Nanobody variants against a ParE-like toxin domain-containing protein

The target is a ParE-like toxin domain-containing protein.

Target sequence: MSQRSQTLTEGLVAPVNVPEPYRRKAVRQLTLFRCGKNNFTRITANGADYLKIDIGLFWRLLSKNSGKDWELMTHERYSKAIWK

Starting nanobody, numbered sequentially along the chain: QWQLVESGGGLVQAGGSLRLSCTASGFTFSTYIMGWYRQTAGNEREWVAFIDPDGDPVYADSVKGRFTISRDNAKNTVYLQMNSLKPEDTAVYYCAAIRSPYAGFQRYWGQGTPVTVSS

This is the structural model for those sequences.
């Protein structure tokens, strides 16, 4: 079962238990993405193109809709989400 | 009403330096990401440098090592120190204030200050 989630801002959801430093880093990286920084990687998964932003070693931002909406998740959950 | 007022632009020879300033009013400056963009004729504005509320900067690759962004929250001012200027740095430089996504993403612009770097 995934952890309970919260909306941090429009277009960004995260588990409620994300440590504060990683919440801050995620918000910063999403803000930089929206301002034009190419801080993402394109990933082909499940027959679709996704965007990923790394938040340290163990957290990931994933967008399944070209950067409109993002989910912060553990790297373990990210790996399952992109598994073919 | 919020305002962003840039100053410090001008004409400078290649290899020279300029310091741009941007003074903000009408919002809680210390909570905003502050930054600089630049625009050449016929092109979209491109980001140059940002500095977050904690003072953590990020730079575009084209300016790393030459430009330094800093902020003075007591003066509501963000600075861009531009060293080792090149003709390709010629542009209109715009101050930007970026509201935290927690309050809804919004980006605000100043009026711009022209910088010309001659060879």
């Amino acid at each position: 079962m995934s952890q309970r989630s919260q909306t941090l801002t429009e277009g960004l959801v995260a588990p409620v238990n994300v440590p504060e430093p990683y919440r801050r880093k995620a918000v910063r990286q999403l803000t930089l993405f929206r301002c034009g920084k190419n801080n993402f990687t394109r990933i082909t998964a499940n027959g679709a193109d996704y965007l990923k932003i790394d938040i340290g070693l163990f957290w990931r931002l994933l967008s399944k809709n070209s950067g409109k909406d993002w989910e912060l998740m553990t790297h373990e959950r990210y790996s399952k989400a992109i598994w073919k | 009403q919020w305002q962003l007022v840039e100053s410090g632009g001008g004409l400078v020879q290649a290899g020279g330096s300029l310091r741009l300033s941007c003074t903000a009013s009408g919002f809680t400056f210390s909570t905003y990401i502050m930054g600089w963009y630049r625009q050449t004729a016929g092109n979209e504005r491109e980001w140059v440098a940002f500095i977050d509320p904690d003072g953590d900067p990020v730079y575009a690759d084209s300016v790393k090592g030459r430009f330094t962004i800093s902020r003075d929250n007591a003066k509501n001012t963000v600075y861009l120190q531009m060293n080792s200027l090149k003709p390709e740095d010629t542009a209109v430089y715009y101050c930007a204030a970026i509201r935290s996504p927690y309050a809804g993403f919004q980006r605000y612009w100043g009026q711009g200050t022209p910088v010309t770097v001659s060879s």

All structures and outcomes here are computed predictions, and no binding has been measured.

The first variant makes the edits S100→I and A103→G in the binder's CDR3, where neither original residue has a steady contact with the target. It underperforms the starting design in silico and is dropped. No reliable bound pose emerges, so contacts cannot explain the loss.

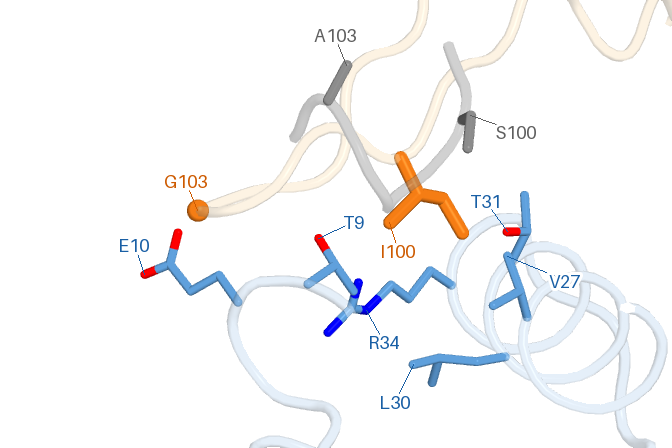
S100→I and A103→G overlaid on the earlier pose near target T9, E10, V27 and T31, with old side chains gray, new ones orange and target residues blue. Each close-up shows one of several predicted models, with close polar atoms joined by dashes; the text goes by what most predictions agree on, which may be fewer bonds.

D56→E and I98→T alter a CDR2 residue whose backbone hydrogen-bonds to target R28 and a CDR3 residue that rests against target C35. Predicted affinity decreases, and the starting design stays. The pose is uncertain, though a smaller, polar threonine may cover the cysteine less well.

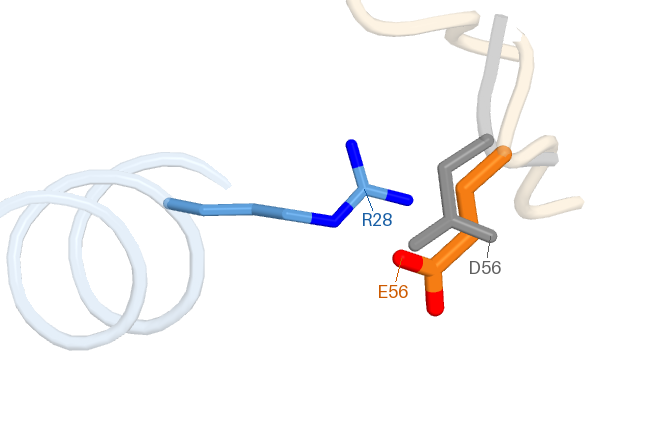
D56→E beside target R28.

I33→M changes a CDR1 residue that grazes target T31, and G104→L adds a side chain at a CDR3 position with no steady contact. This variant outperforms the start in silico and becomes the best design so far. M33 packs against target L32, L104 lies against target E10, and the A103 backbone hydrogen-bonds to target T9, while binder V58 loses touch with L32. The added nonpolar packing probably helps, but neither edit can be credited alone.

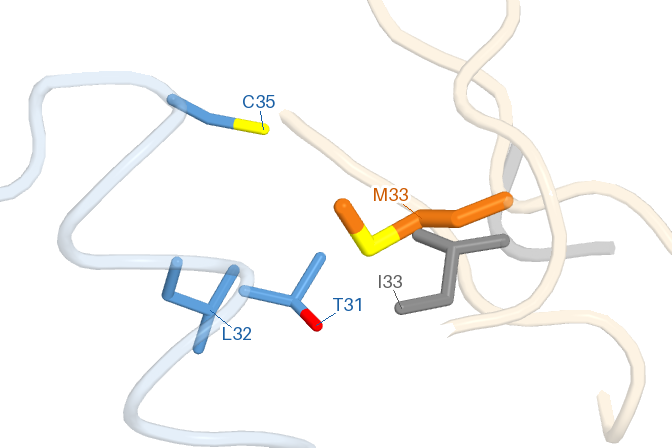
I33→M with target T31, L32 and C35.

The next variant combines P57→A, Y102→R, L104→W and F105→Y. P57 only brushes target R28, whereas Y102 contacts target V27, L104 target E10, and F105 target R34 and C35. Predicted affinity decreases sharply, and the edits are discarded. No dependable pose is found; added charge and bulk may disrupt the fit of CDR3.

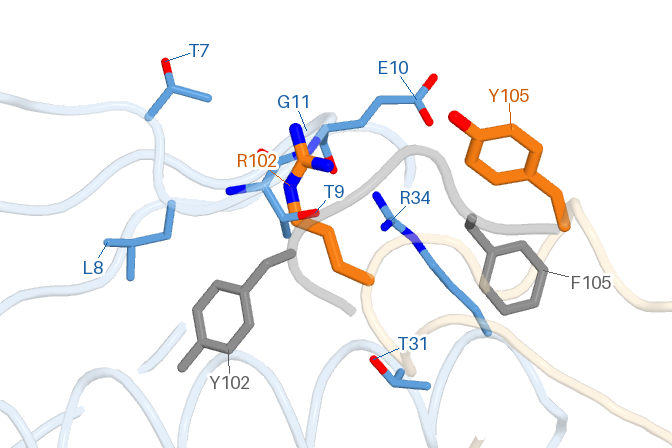
Y102→R and F105→Y overlaid on the earlier pose near target L8, T9, E10, T31 and R34.

P57→L and P101→G replace two prolines, the first at the edge of target R28, the second touching target V27 and hydrogen-bonding through its backbone to target T9. Predicted affinity increases, and both edits are kept. L57 and G101 only skim R28 and V27, respectively, and binder D56 loses a salt bridge to R28, but Y102 now reaches target L8. A more flexible CDR3 may let the tyrosine settle there.

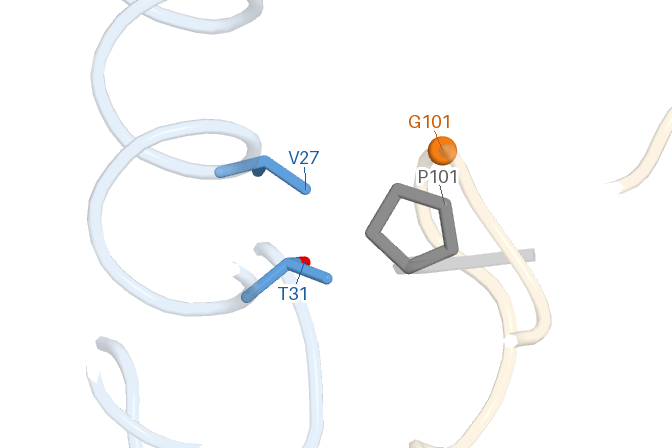
P101→G near target V27 and T31.

F50→K and L104→R put positive charges where the binder packs against target L32 and C35 and against target E10, respectively. The variant underperforms by a wide margin in silico and is set aside. Its placement is unresolved, but lysine plausibly suits the nonpolar L32 and C35 patch poorly.

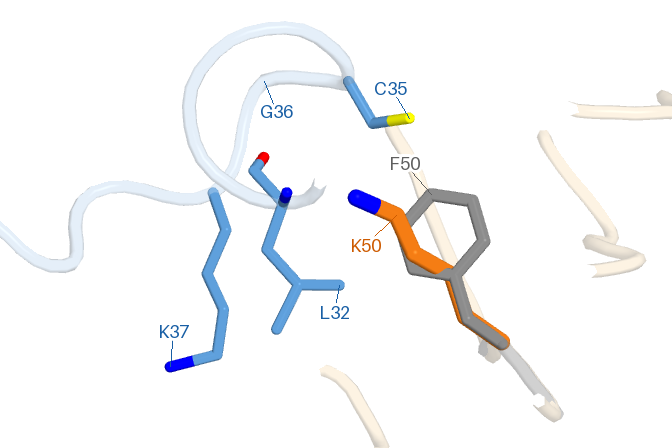
F50→K overlaid on the earlier pose with target L32, C35, G36 and K37.

D52→E, V58→Y, L104→M and F105→I are tried together. D52 forms a salt bridge with target R28, V58 touches target K37, L104 meets target E10, and F105 covers target T31, R34 and C35. A large decrease in predicted affinity leaves the best design so far unchanged. Without a trustworthy pose, the lost ring at 105 and the longer acid at 52 are only possible causes.

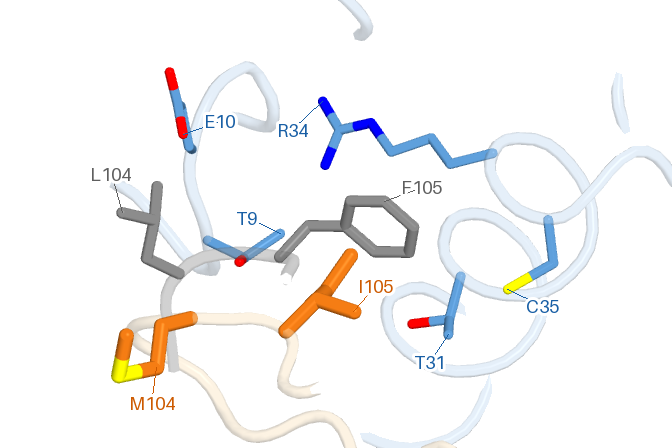
F105→I and L104→M with target T9, E10, T31, R34 and C35.

Another variant joins D56→E, V58→T, S100→I and A103→G. Beforehand, D56 grazes target R28, V58 rests on target K37, S100 has no steady partner, and the A103 backbone bonds to target T9. The combination outperforms the best design so far in silico and replaces it. Target R28 gains a salt bridge from E56, a hydrogen bond from T58 and packing from I100, which also meets target T31. G103 adds a backbone-to-backbone hydrogen bond with target E10, and framework W47 bonds to the backbone of target G36. Surrounding the arginine with acidic, polar and nonpolar groups likely helps. Three of these edits appeared in earlier losing variants, so their value seems to depend on the surrounding sequence.

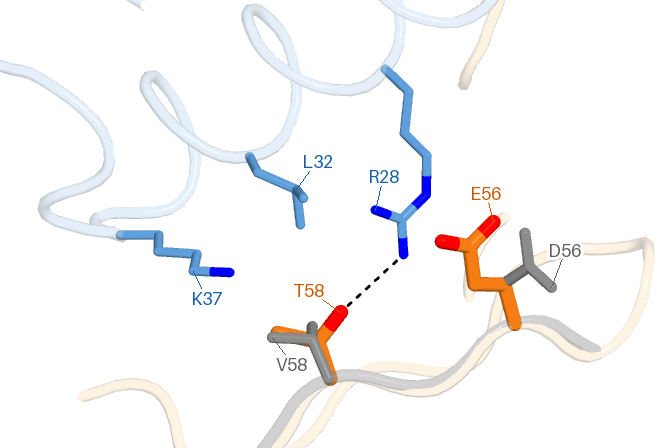
V58→T and D56→E with target R28, L32 and K37.

T28→I changes a CDR1 residue with no steady contact, and R99→Y a CDR3 residue that just reaches target T31. Predicted affinity is essentially unchanged, and the variant is not adopted. Neither new side chain adds a contact. Nearby, Y102 meets target R23, the G103 backbone pairs with that of target L8, and L104 gains a backbone bond to target T9 as G101 loses its own, with no evident net benefit.

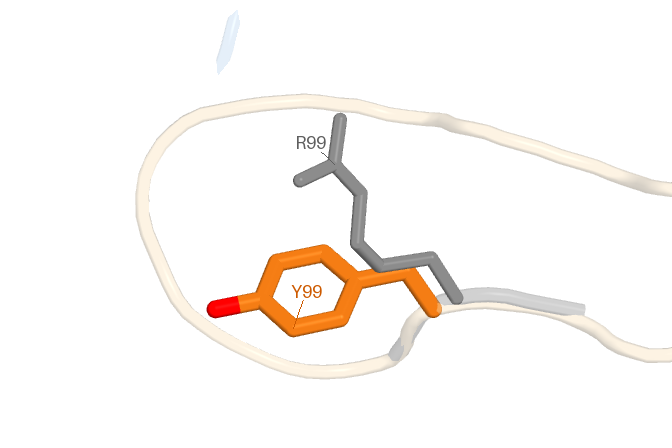
R99→Y, with no target residue close enough to draw.

T28→I is then paired with T31→L, both at binder CDR1 positions that lack steady contacts. The variant performs about as well in silico as the best design so far, which stays. Neither new residue engages the target, probably explaining the tie.

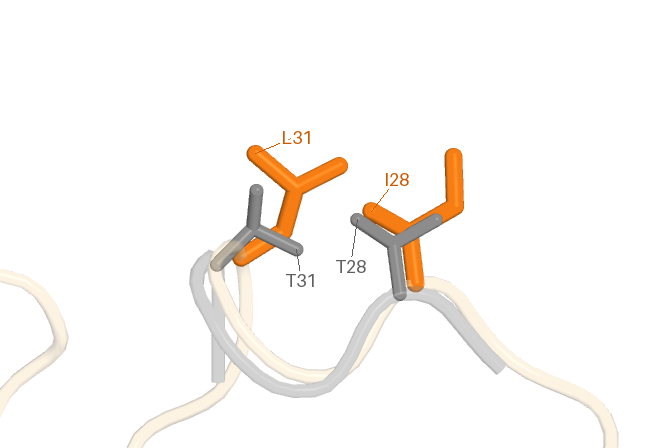
Binder edits T28→I and T31→L, with no target residue in drawing range.

M33→W, E56→M, G101→S and Y102→E span all three binding loops. M33 touches target L32, E56 pairs with target R28, the G101 backbone bonds to target T9, and Y102 lies against target L8 and V27. Predicted affinity decreases steeply, and none is retained. W33 spreads over target R28, T31 and L32, but binder F50 loses L32, M56 scarcely reaches R28, and S101 and E102 have no steady contacts. The tryptophan's broader coverage apparently cannot offset the lost salt bridge and aromatic packing.

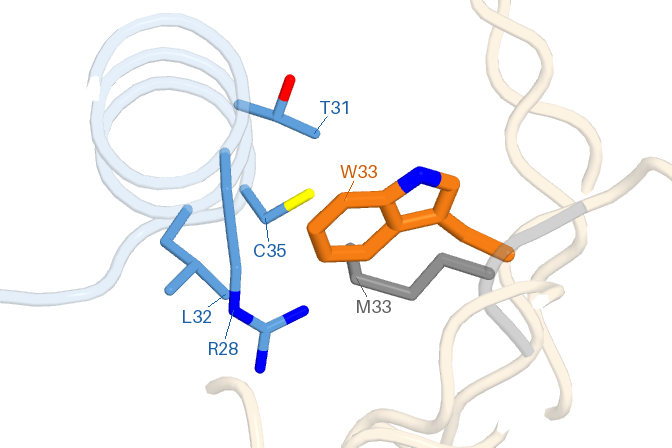
M33→W with target R28, T31, L32 and C35.

D52→E lengthens an acid that both packs against and pairs with target R28. Its companion, F105→Q, replaces a residue that covers target R34 and C35 and bonds through its backbone to target E10. In silico the pair greatly underperforms and is rejected. E52 keeps the salt bridge without the packing, Q105 disengages, and the hydrogen bonds from binder T58 to R28 and binder G103 to E10 disappear. Both regions appear to loosen, so either edit could be responsible.

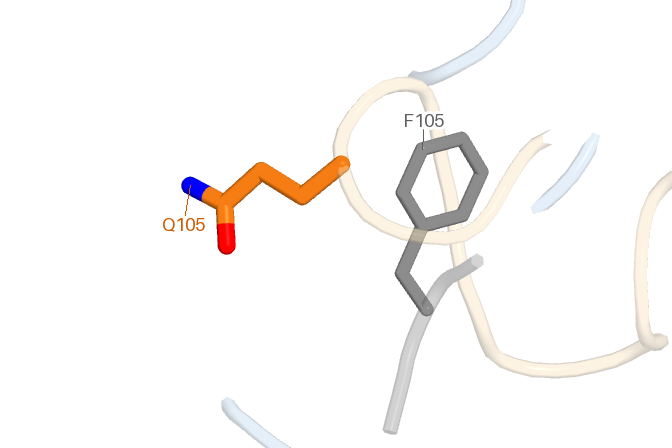
F105→Q, with the old binder overlaid on the new pose and no target residue close enough to draw.

E56→Q, L57→I, T58→W and I100→Q all lie around target R28, where the old residues supply a salt bridge, a glancing contact, a hydrogen bond and packing, respectively. Predicted affinity decreases, so the old residues stay. Q56 only hydrogen-bonds to R28, I57 makes no steady contact, and Q100 retains only target T31. W58 packs against target R28, L32 and K37, but bulk seems a poor substitute for the charged and polar arrangement.

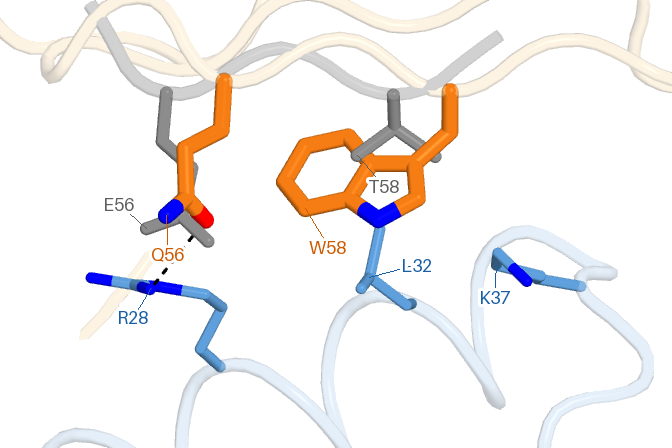
T58→W and E56→Q with target R28, L32 and K37.

I100→E and G103→N change the isoleucine lying on target R28 and T31 and the glycine whose backbone bonds to target T9 and E10. The variant underperforms heavily in silico and is dropped. E100 touches T31 without pairing with R28, although binder D54 picks up such a salt bridge. N103 merely brushes E10, and Y102 loses target L8. Position 100 may need a nonpolar surface, and a side chain at 103 may hinder close backbone approach.

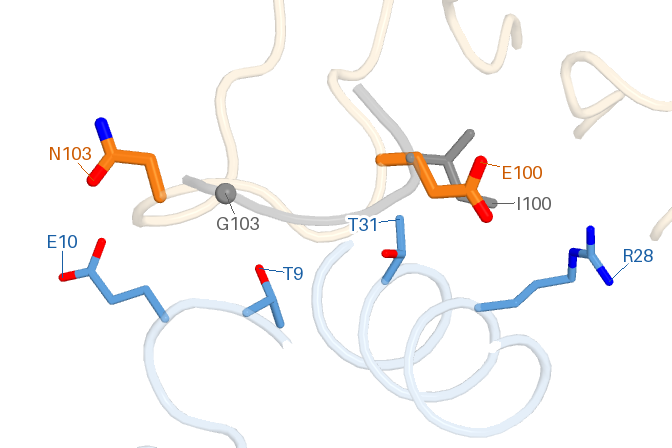
I100→E and G103→N with target T9, E10, R28 and T31.

F50→Y adds a hydroxyl to the ring on target L32 and C35, while E56→D shortens an acid that lies along and pairs with target R28. Predicted affinity decreases greatly, and neither edit is kept. Y50 retains its packing and adds a hydrogen bond to the C35 backbone, while D56 keeps only the salt bridge. Bonds from W47 to target G36 and from G101 to target T9 vanish, suggesting that even conservative changes can disturb the wider fit.

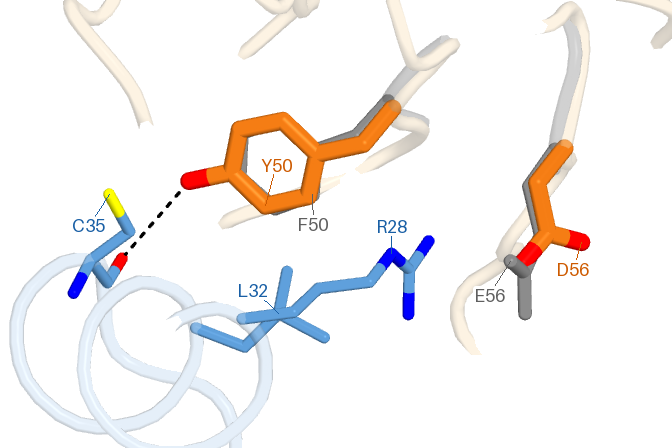
F50→Y and E56→D with target R28, L32 and C35.

T31→I, at a binder position without steady contact, is combined with R99→Y, where the arginine grazes the target's own T31. Predicted affinity increases, making this the best design so far. I31 still lacks a steady contact and Y99 remains marginal. Y102 gains target R23, G103 pairs with the backbone of target L8, and L104 takes over backbone bonding to target T9 from G101 and G103. Much the same rearrangement accompanied R99→Y in the earlier tie, so the tyrosine may reshape CDR3, but the contacts do not explain why only this pairing improves the prediction.

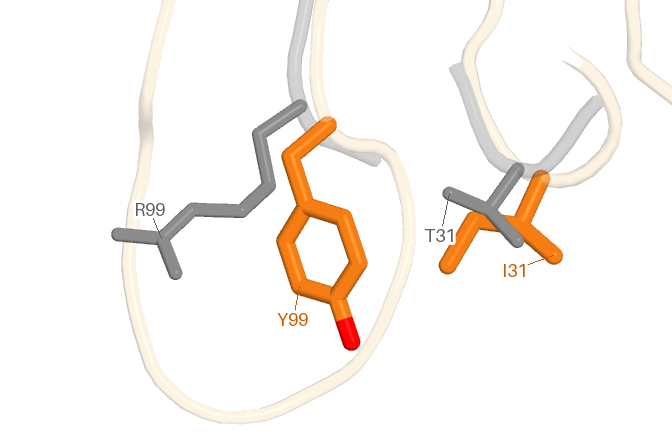
Binder edits R99→Y and T31→I, with no target residue near enough to draw.

L104→K alters a residue that rests on target E10 and bonds through its backbone to target T9, and R107→I one that skims target R34 and C35. Predicted affinity holds roughly level, and the edits are not carried forward. K104 keeps the T9 bond but forms no salt bridge with E10, and I107 grazes C35. Binder G103 loses its E10 bond and F105 its C35 packing, so the contacts do not readily account for the tie.

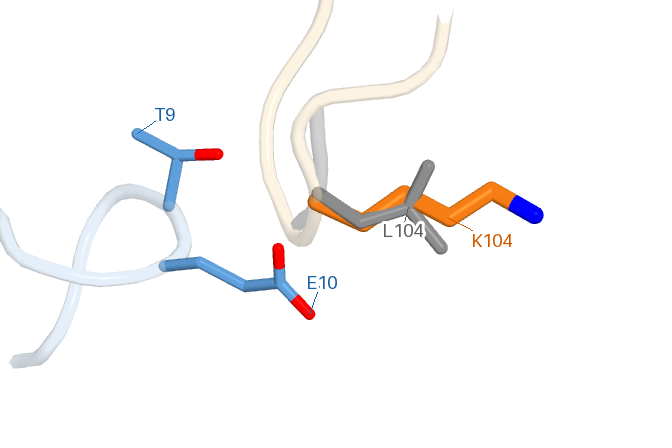
L104→K beside target T9 and E10.

F50→Q and I98→M replace two residues that pack against target C35, with F50 also covering target L32. The variant markedly underperforms in silico and is discarded. No pose can be assigned with confidence, but as with lysine at 50, a polar side chain probably suits this patch poorly.

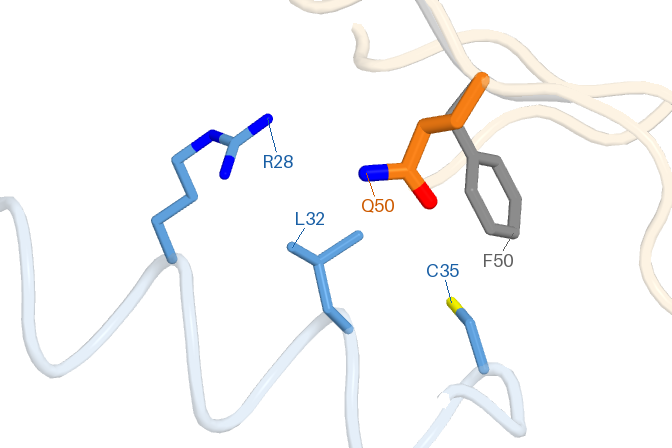
F50→Q overlaid on the earlier pose with target R28, L32 and C35.

G103→T and F105→M change the glycine paired with the backbone of target L8 and E10 and the ring covering target T31, R34 and C35. Predicted affinity decreases sharply, and the best design so far stands. T103 only brushes target T9 and E10, and M105 keeps R34 alone. Binder I100 also loses target R28, while Y102 loses target V27 and a hydrogen bond to target E20. A branched residue at 103 and the missing ring may together unseat CDR3.

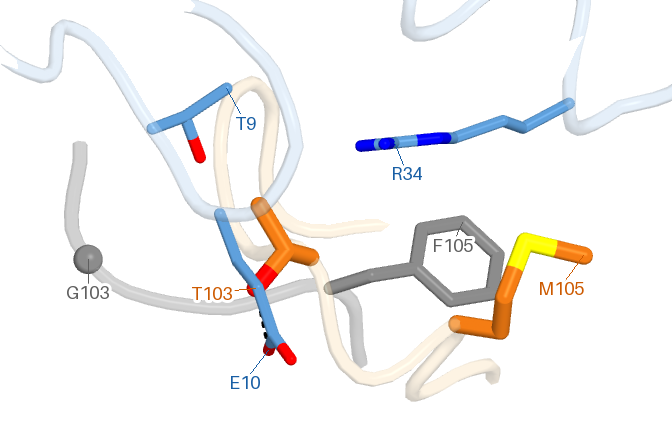
F105→M and G103→T with target T9, E10 and R34, the old binder overlaid on the new pose.

The best design overall carries T31→I, I33→M, D56→E, P57→L, V58→T, R99→Y, S100→I, P101→G, A103→G and G104→L. It far outperforms the starting nanobody in silico, and its interface is predicted with confidence.

Final sequence: QWQLVESGGGLVQAGGSLRLSCTASGFTFSIYMMGWYRQTAGNEREWVAFIDPDGELTYADSVKGRFTISRDNAKNTVYLQMNSLKPEDTAVYYCAAIYIGYGLFQRYWGQGTPVTVSS

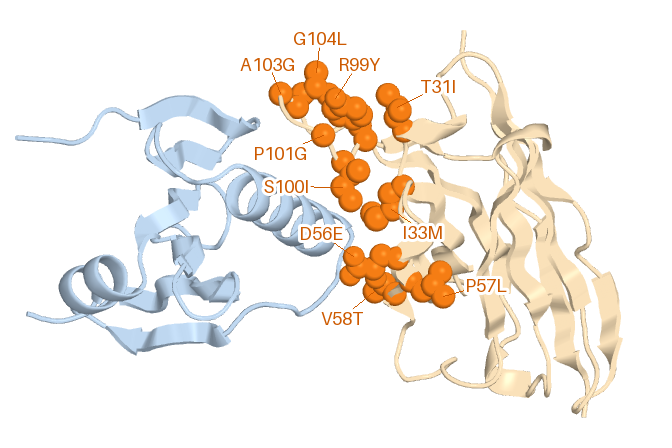
The whole final complex, with the target pale blue, the binder pale orange and side chains that differ from the start as orange spheres.

The predictions favor a binder that engages three parts of this target, although the edits came in groups and individual preferences are inferred. At target R28, they favor salt bridges from binder D52 and E56, a small hydrogen-bonding T58 and a nonpolar I100. Across target T31, L32, R34 and C35, they favor hydrophobic cover from binder M33, F50, I98 and F105, with framework Y37 and W47 bonding to the backbone of target C35 and G36. Along target L8 to E10, they favor backbone hydrogen bonds from binder residues 103 to 105, with glycine at 103. Beside these, a flexible G101 precedes an aromatic Y102 that spans target L8 and the helix from E20 to V27.

The predictions disfavor variants that replace the binder's phenylalanines at 50 or 105, even with tyrosine, or that put a charge at 102, a polar residue at 100, or asparagine or threonine at 103. Variants that lengthen D52, or shorten or neutralize E56, also fare worse. Binder positions 28, 31 and 107 appear more tolerant, whereas at the core of the interface the predictions favor matching side-chain length and chemistry over simply adding bulk.